# Designing a minibinder for S-ribosylhomocysteine lyase

The target is S-ribosylhomocysteine lyase from Eubacteriales.

Target sequence: MLRKIASFTINHDLLTPGIYVSRIDGEDITYDLRVKFPNQGDYLAQSAMHTLEHLVATYVRSGDMSDQVVYFGPMGCRTGFYLILRDSVSKEDAIRLVREAFAFAAAFEGEIPGAKKIECGNYLEHDLAGARAEAAAYCKVLANCTPATMVYPE

Starting binder: GIRELFEEVEENPELAYEQFKGYIEYFDEDEAQDVLNASFDYVDEELPDSPEAWKLFKEFARVFNDRFFR

Predicted structure:
């Protein structure tokens, strides 16, 4: 079985924060939203990542592209998120959507969507200030991203 | 457990699909999201080259989306 070999083809020591095409499966494109440098000991804190997940999910699933969003979720390694979009969404529009989502999260004030006791199985582990700070930092990274930069480094 | 259920996805995808639908009716959005995230991780780590696994994952995602974001 060679499935682990495919996951080892990405050189995480060369990977920098950005947005990348991770895989294409039929009519769906999986984007790697790499927020932190991998393997450098700087990870998203669980509470900040959890809040950021709710804010970004709220944005992408509430907008006019909501029916094109297949999946949004955090990476287990806590350095980013995966976003799966229908291939009808261009790379340019994917970048724009992600920029808007993280700008929304960076500027967010008020109650975290889905964070109430009834709506969230772990509602006490949120950190809005941390989520806003991480979103703001990633917005600076996203400002330099284009379809040409969406290729994993060799 | 939930992860144990998803480890059987390749053997019986239709049963896995129906079990996921049944569980999502009990789960709140955050619990259902956790299961969906675990499903993505499992396929990405263990079955990344299986079109059948990714197809089933996307069906799980569709059920989730229909339940919470319709």
């Amino acid at each position: 079985m060679l499935r682990k070999i495919a996951s080892f083809t990405i050189n995480h020591d060369l990977l920098t924060p950005g947005i990348y095409v991770s895989r294409i499966d039929g009519e769906d494109i999986t984007y790697d939203l790499r927020v932190k440098f991998p393997n450098q000991g700087d990870y998203l804190a669980q509470s900040a990542m959890h809040t950021l997940e709710h804010l970004v999910a709220t944005y992408v699933r509430s907008g006019d592209m909501s029916d094109q969003v297949v999946y949004f979720g955090p990476m287990g390694c806590r350095t980013g998120f995966y976003l799966i979009l229908r291939d009808s969404v261009s790379k340019e529009d994917a970048i724009r959507l992600v920029r808007e989502a993280f700008a929304f999260a960076a500027a967010f004030e008020g109650e975290i969507p889905g964070a109430k006791k009834i709506e969230c199985g772990n509602y006490l582990e949120h950190d809005l200030a941390g989520a806003r700070a991480e979103a703001a930092a990633y917005c600076k990274v996203l400002a330099n991203c284009t379809p040409a930069t969406m290729v994993y480094p060799e | 457990g939930i992860r144990e259920l998803f480890e059987e996805v390749e053997e019986n995808p239709e049963l896995a699909y129906e079990q996921f639908k049944g569980y999502i009716e009990y789960f709140d959005e955050d619990e259902a999201q956790d299961v969906l995230n675990a499903s993505f991780d499992y396929v990405d780590e263990e079955l990344p080259d299986s079109p059948e696994a990714w197809k089933l994952f996307k069906e799980f995602a569709r059920v989730f989306n229909d339940r919470f974001f319709r």

Every structure and outcome here is computed, and nothing was measured.

## The binder's helices against the target's sheet

Problem: What happens when the binder's glutamine 33, in helix 3, changes to aspartate?

Solution: Predicted affinity stays about the same, so the parent sequence, the best design so far, is kept. Gln33 hydrogen-bonds to the backbone of target Phe72, whereas Asp33 loses that bond and sits near the like-charged target Glu53. A new contact between binder Phe64 and target Arg61 may compensate.

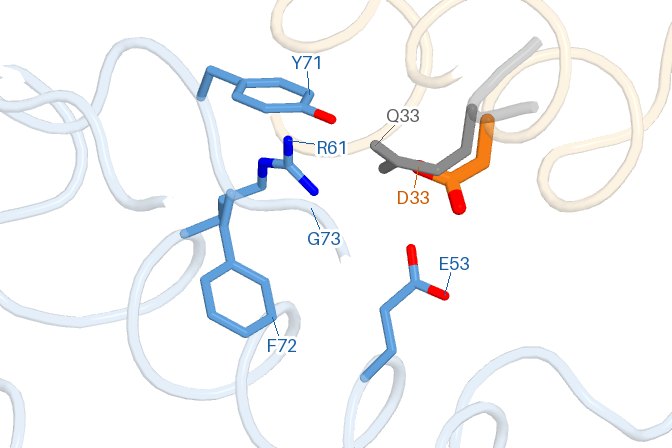
Glutamine 33 to aspartate near target Glu53 and Phe72, with the old side chain gray, the new one orange and target residues blue. In every panel, a dashed line is a polar contact in that particular model; a bond that most other predictions lack is treated as absent in the text.

Problem: How does the binder respond to asparagine 65 to leucine, in helix 4?

Solution: The modelled interaction gets weaker. Asn65 hydrogen-bonds to target Arg61 and the backbone of Val69 and Val70. Leucine only rests against Arg61, and the binder shifts position, suggesting that the amide helps anchor it.

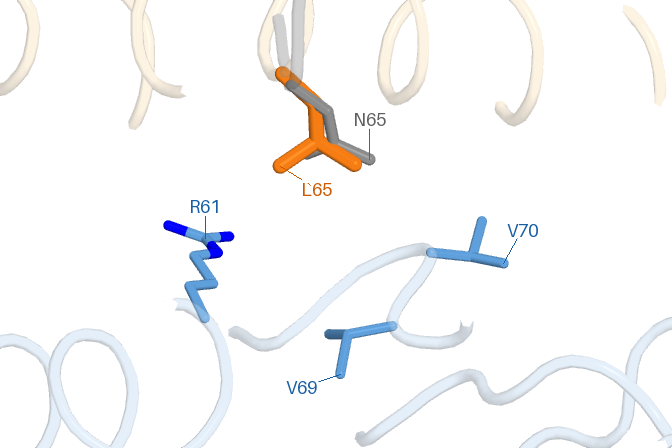
Asparagine 65 to leucine, with target Arg61, Val69 and Val70.

Problem: What follows from pairing leucine 36 to alanine, in helix 3, with tryptophan 54 to glutamate, in helix 4?

Solution: Predicted affinity is lower. Ala36 hardly reaches target Tyr71, which leucine packed against. Glu54 gives up tryptophan's contact with target Arg23 and lies against the like-charged Asp25, although binder Asp44 gains a salt bridge to Arg23. Either edit could be responsible.

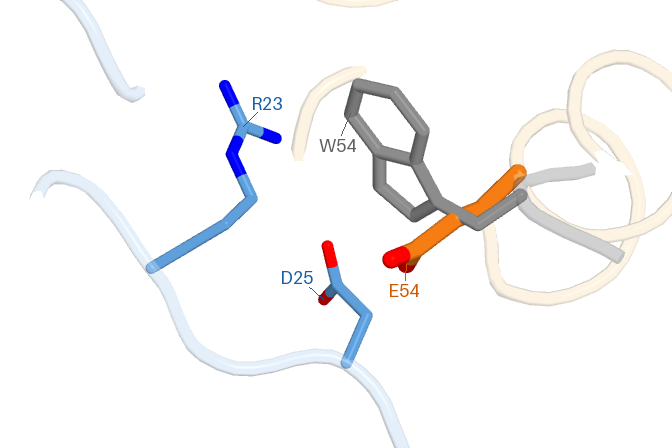
Tryptophan 54 to glutamate, with target Arg23 and Asp25.

Problem: What is the effect of phenylalanine 57 to tyrosine, in helix 4?

Solution: The modelled interaction gets much weaker. Both rings lie against target Tyr71. Elsewhere, binder Phe40 loses contact with target Ile84, and binder Asp44 gains a hydrogen bond to target Ser7. These changes hardly explain so large a drop; perhaps the added hydroxyl fits poorly among nonpolar neighbours.

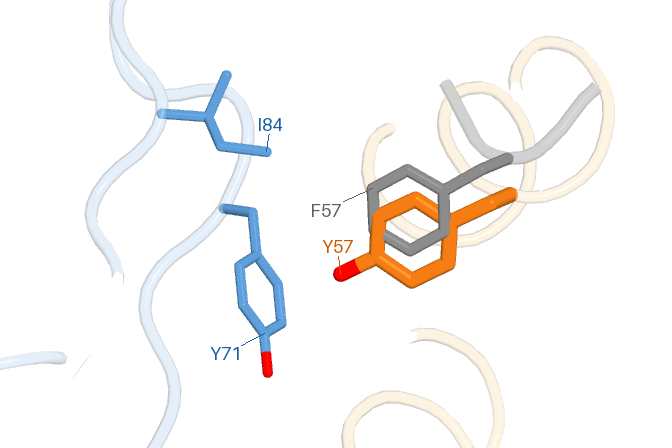
Phenylalanine 57 to tyrosine, with target Tyr71 and Ile84.

Problem: How does a variant with phenylalanine 40 to tryptophan, in helix 3, fare?

Solution: It has lower predicted affinity. Phe40 nestles against Thr30, Tyr71, Tyr82 and Ile84 on the target's sheet. Tryptophan keeps these partners except Thr30, and its larger ring may be harder to accommodate.

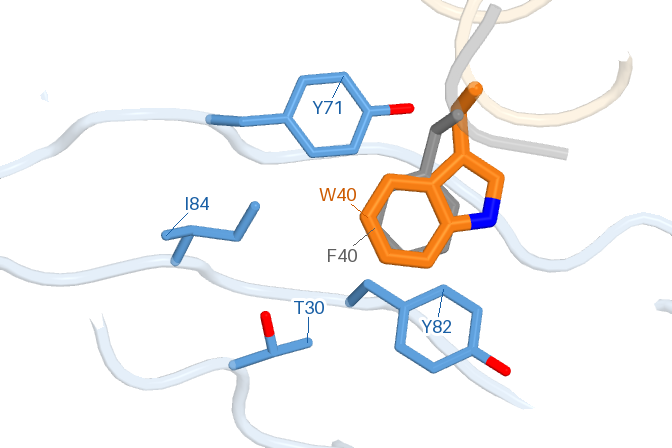
Phenylalanine 40 to tryptophan, with target Thr30, Tyr71, Tyr82 and Ile84.

## Helix 3 and the surrounding surface

Problem: What comes of combining tyrosine 17 to lysine, in helix 2, with aspartate 41 to asparagine, in helix 3?

Solution: The modelled interaction gets stronger, and this variant becomes the parent sequence. Position 17 has no lasting target contact before or after. Asp41 grazes target Gly76, and Asn41 grazes Pro74 as well. The contacts explain little, and neither edit can be credited alone, though both make the acidic binder less negative.

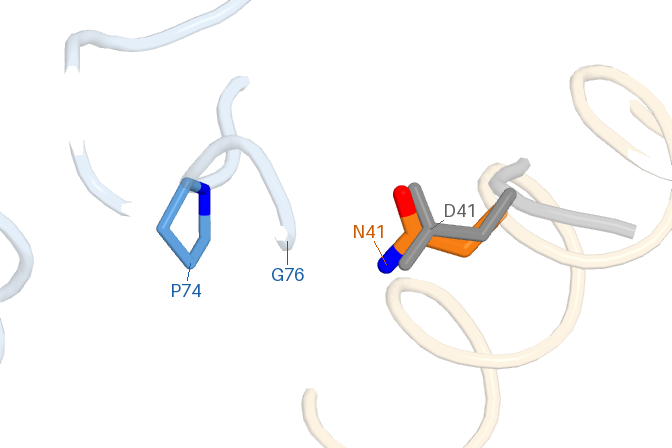
Aspartate 41 to asparagine, with target Pro74 and Gly76.

Problem: Does proline 51 to glutamate, in helix 4, make a difference?

Solution: Predicted affinity is essentially unchanged, and proline stays. Neither residue touches the target consistently. Binder Lys58 loses its hydrogen bond to the backbone of target Asp25, at no apparent cost.

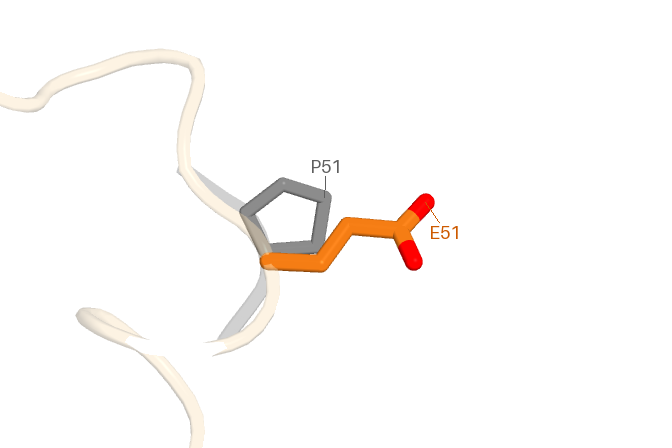
Proline 51 to glutamate, with no target residue close enough to draw.

Problem: What about the binder's loop edits aspartate 28 to threonine and arginine 70 to methionine, made together?

Solution: The modelled interaction holds level, so neither is kept. Thr28 settles against target Glu119, where the parent's aspartate has no stable contact. Position 70 has no regular partner with either side chain.

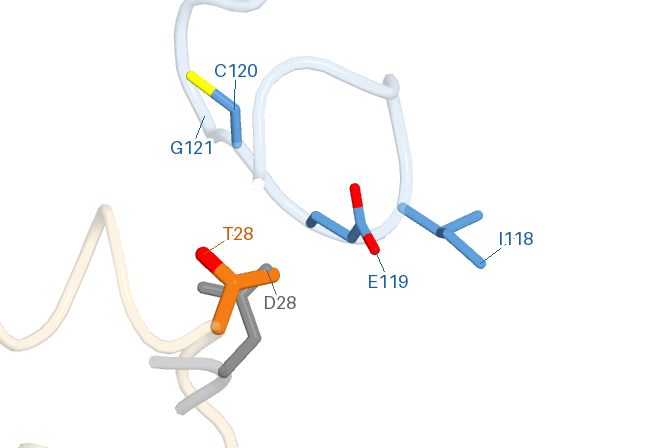
Binder aspartate 28 to threonine, with target Ile118, Glu119, Cys120 and Gly121.

Problem: And if the binder's aspartate 28 changes to serine, on its own?

Solution: Predicted affinity is similar, and aspartate remains. Serine just brushes target Ile118 and Glu119, suggesting that this loop position contributes little.

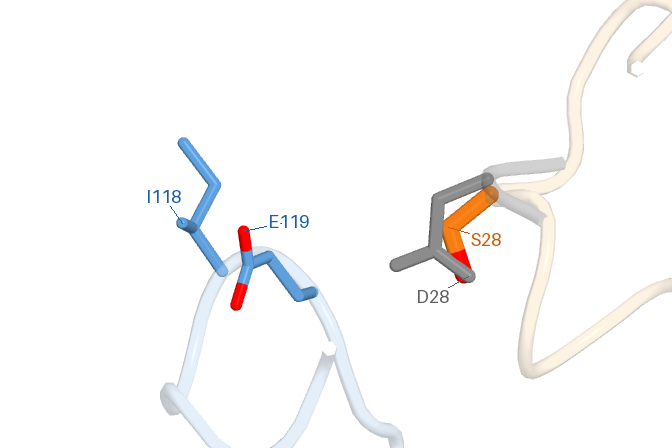
Binder aspartate 28 to serine, with target Ile118 and Glu119.

Problem: How do phenylalanine 40 to valine and asparagine 41 to valine act together in helix 3?

Solution: They leave predicted affinity about where it was and are not carried forward. Val40 keeps target Tyr71 and Tyr82 but loses Ile84, while Val41 presses on target Gly76, which asparagine only grazed. Binder Phe57 now reaches Ile84, and binder Asp44 packs against and hydrogen-bonds to Tyr82, though Lys58 loses its bond to the target's Asp25 backbone. Neighbours seem able to cover for a smaller residue at position 40.

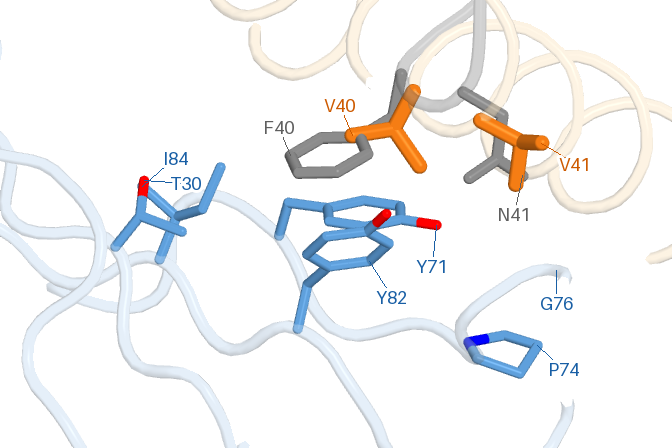
Phenylalanine 40 to valine and asparagine 41 to valine, with target Tyr71, Gly76, Tyr82 and Ile84.

## Around the target's Asp25 and Asp28

Problem: What results from glutamine 33 to asparagine together with lysine 58 to glutamine, in helix 4?

Solution: The modelled interaction is about as strong as before, and the parent sequence stands. Asn33 hydrogen-bonds to target Glu53 instead of the Phe72 backbone. Gln58 keeps lysine's bond to the target's Asp25 backbone and still lies against target Asp28, with a hydrogen bond replacing the salt bridge. Binder Trp54 also gains contact with Asp25. The trades appear roughly even.

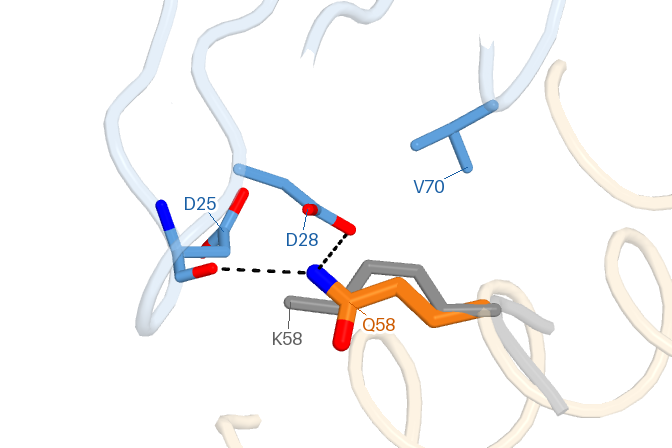
Lysine 58 to glutamine, with target Asp25, Asp28 and Val70.

Problem: What does lysine 58 to leucine do by itself?

Solution: Predicted affinity is higher, and Leu58 joins the parent sequence. Leucine gives up the hydrogen bond to target Asp25 and the salt bridge to target Asp28, but still rests on Asp28 and now reaches target Ile84. Exposed polar bonds compete with water, so the added nonpolar packing is probably worth more.

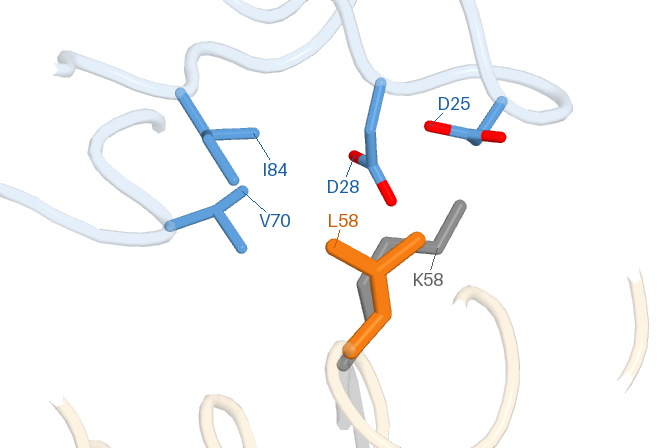
Lysine 58 to leucine, with target Asp25, Asp28, Val70 and Ile84.

Problem: How does the binder take tyrosine 26 to aspartate, in a loop, alongside proline 51 to glutamate?

Solution: Predicted affinity barely moves, and neither edit is retained. Both positions lack persistent target contacts before and after, although binder Leu58 picks up contact with target Asp25.

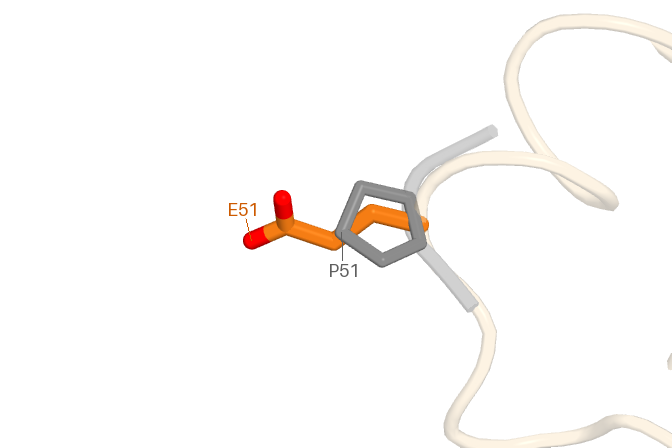
Proline 51 to glutamate, with no target residue near enough to show.

## The ends of helices 3 and 4

Problem: What is the outcome of glutamate 31 to glutamine, early in helix 3?

Solution: The modelled interaction is comparable, so glutamate stays. Glu31 only skims target Asn122, and glutamine has no consistent contact, so there seems little to lose.

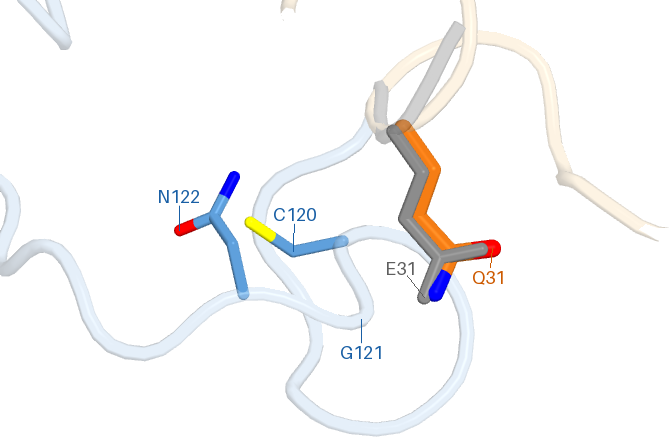
Glutamate 31 to glutamine, with target Cys120, Gly121 and Asn122.

Problem: How does asparagine 65 to glutamate play out beside the target's Arg61?

Solution: Predicted affinity is lower. Glutamate forms a salt bridge with Arg61 but loses the hydrogen bonds to the target's Val69 and Val70 backbone. Like leucine, it lacks a side-chain hydrogen-bond donor, so those backbone bonds are probably what makes asparagine valuable.

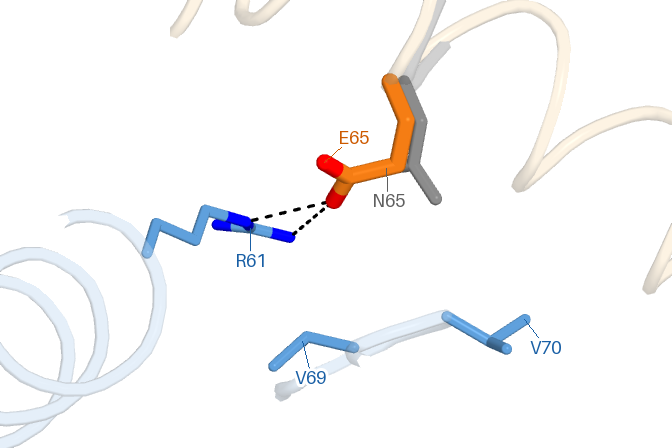
Asparagine 65 to glutamate, with target Arg61, Val69 and Val70.

Problem: What does proline 51 to glutamate do alone, now that the parent sequence carries Leu58?

Solution: Predicted affinity again holds steady, and the edit is dropped. Position 51 still has no regular partner, and binder Ala61 loses contact with target Val70 without evident penalty.

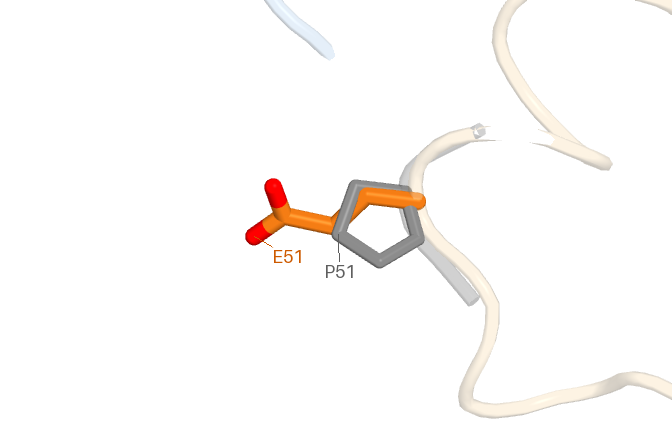
Proline 51 to glutamate, with no target residue within drawing range.

Problem: What happens with phenylalanine 69 to aspartate, in the binder's terminal loop?

Solution: The modelled interaction stays much the same, so phenylalanine is kept. Aspartate loses the ring's contact with target Arg61, and binder Arg70 comes near that like charge. Binder Ala61 loses target Val70, and Asn65 loses its bond to target Val69. New contacts of binder Pro51 with target Ile5 and binder Leu58 with target Asp25 may offset this.

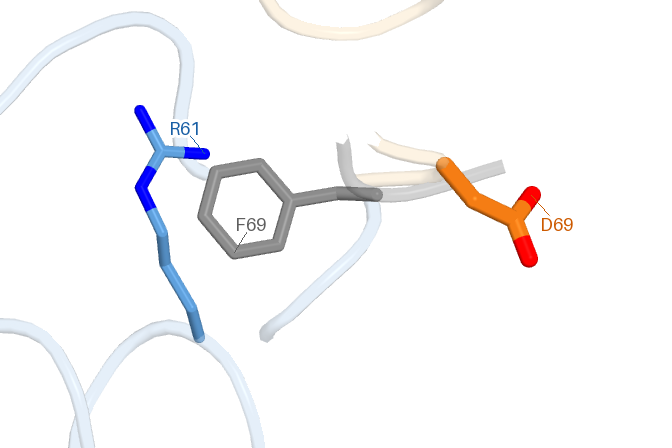
Phenylalanine 69 to aspartate, with target Arg61.

## The whole interface

The best design carries tyrosine 17 to lysine, aspartate 41 to asparagine and lysine 58 to leucine. Its predicted affinity is much higher than the starting binder's, and its interface is modelled with confidence.

Final binder: GIRELFEEVEENPELAKEQFKGYIEYFDEDEAQDVLNASFNYVDEELPDSPEAWKLFLEFARVFNDRFFR

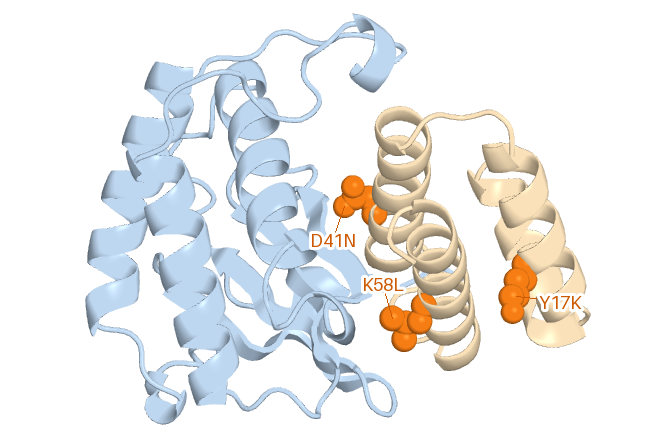
The final complex, with the target pale blue, the binder pale orange and side chains that differ from the start as orange spheres.

The predictions favor nonpolar coverage of the target's sheet around Tyr71, Tyr82 and Ile84, supplied by binder Leu36, Phe40, Phe57 and Leu58. Position 57 prefers phenylalanine to tyrosine by a wide margin, and position 58 prefers leucine to lysine. Position 40 disfavors tryptophan but accepts valine alongside Val41. Binder Trp54 covers target Arg23 and Asp25; making it acidic while shrinking Leu36 is best avoided.

Among polar contacts, the predictions favor asparagine at 65, bonded to target Arg61 and the Val69 and Val70 backbone, over leucine or glutamate. Binder Asp30 bonds to target His54, Asn37 to Glu53 and Tyr71, and Arg62 to Asp28, though these positions are untested. Lys17 and Asn41 are favored as a pair, while binder positions 26, 28, 31, 33, 51, 69 and 70 tolerate the edits tried. Overall, the models reward well-fitted nonpolar packing and hydrogen bonds to the target's backbone at Val69 and Val70, and a salt bridge is no sure substitute for either.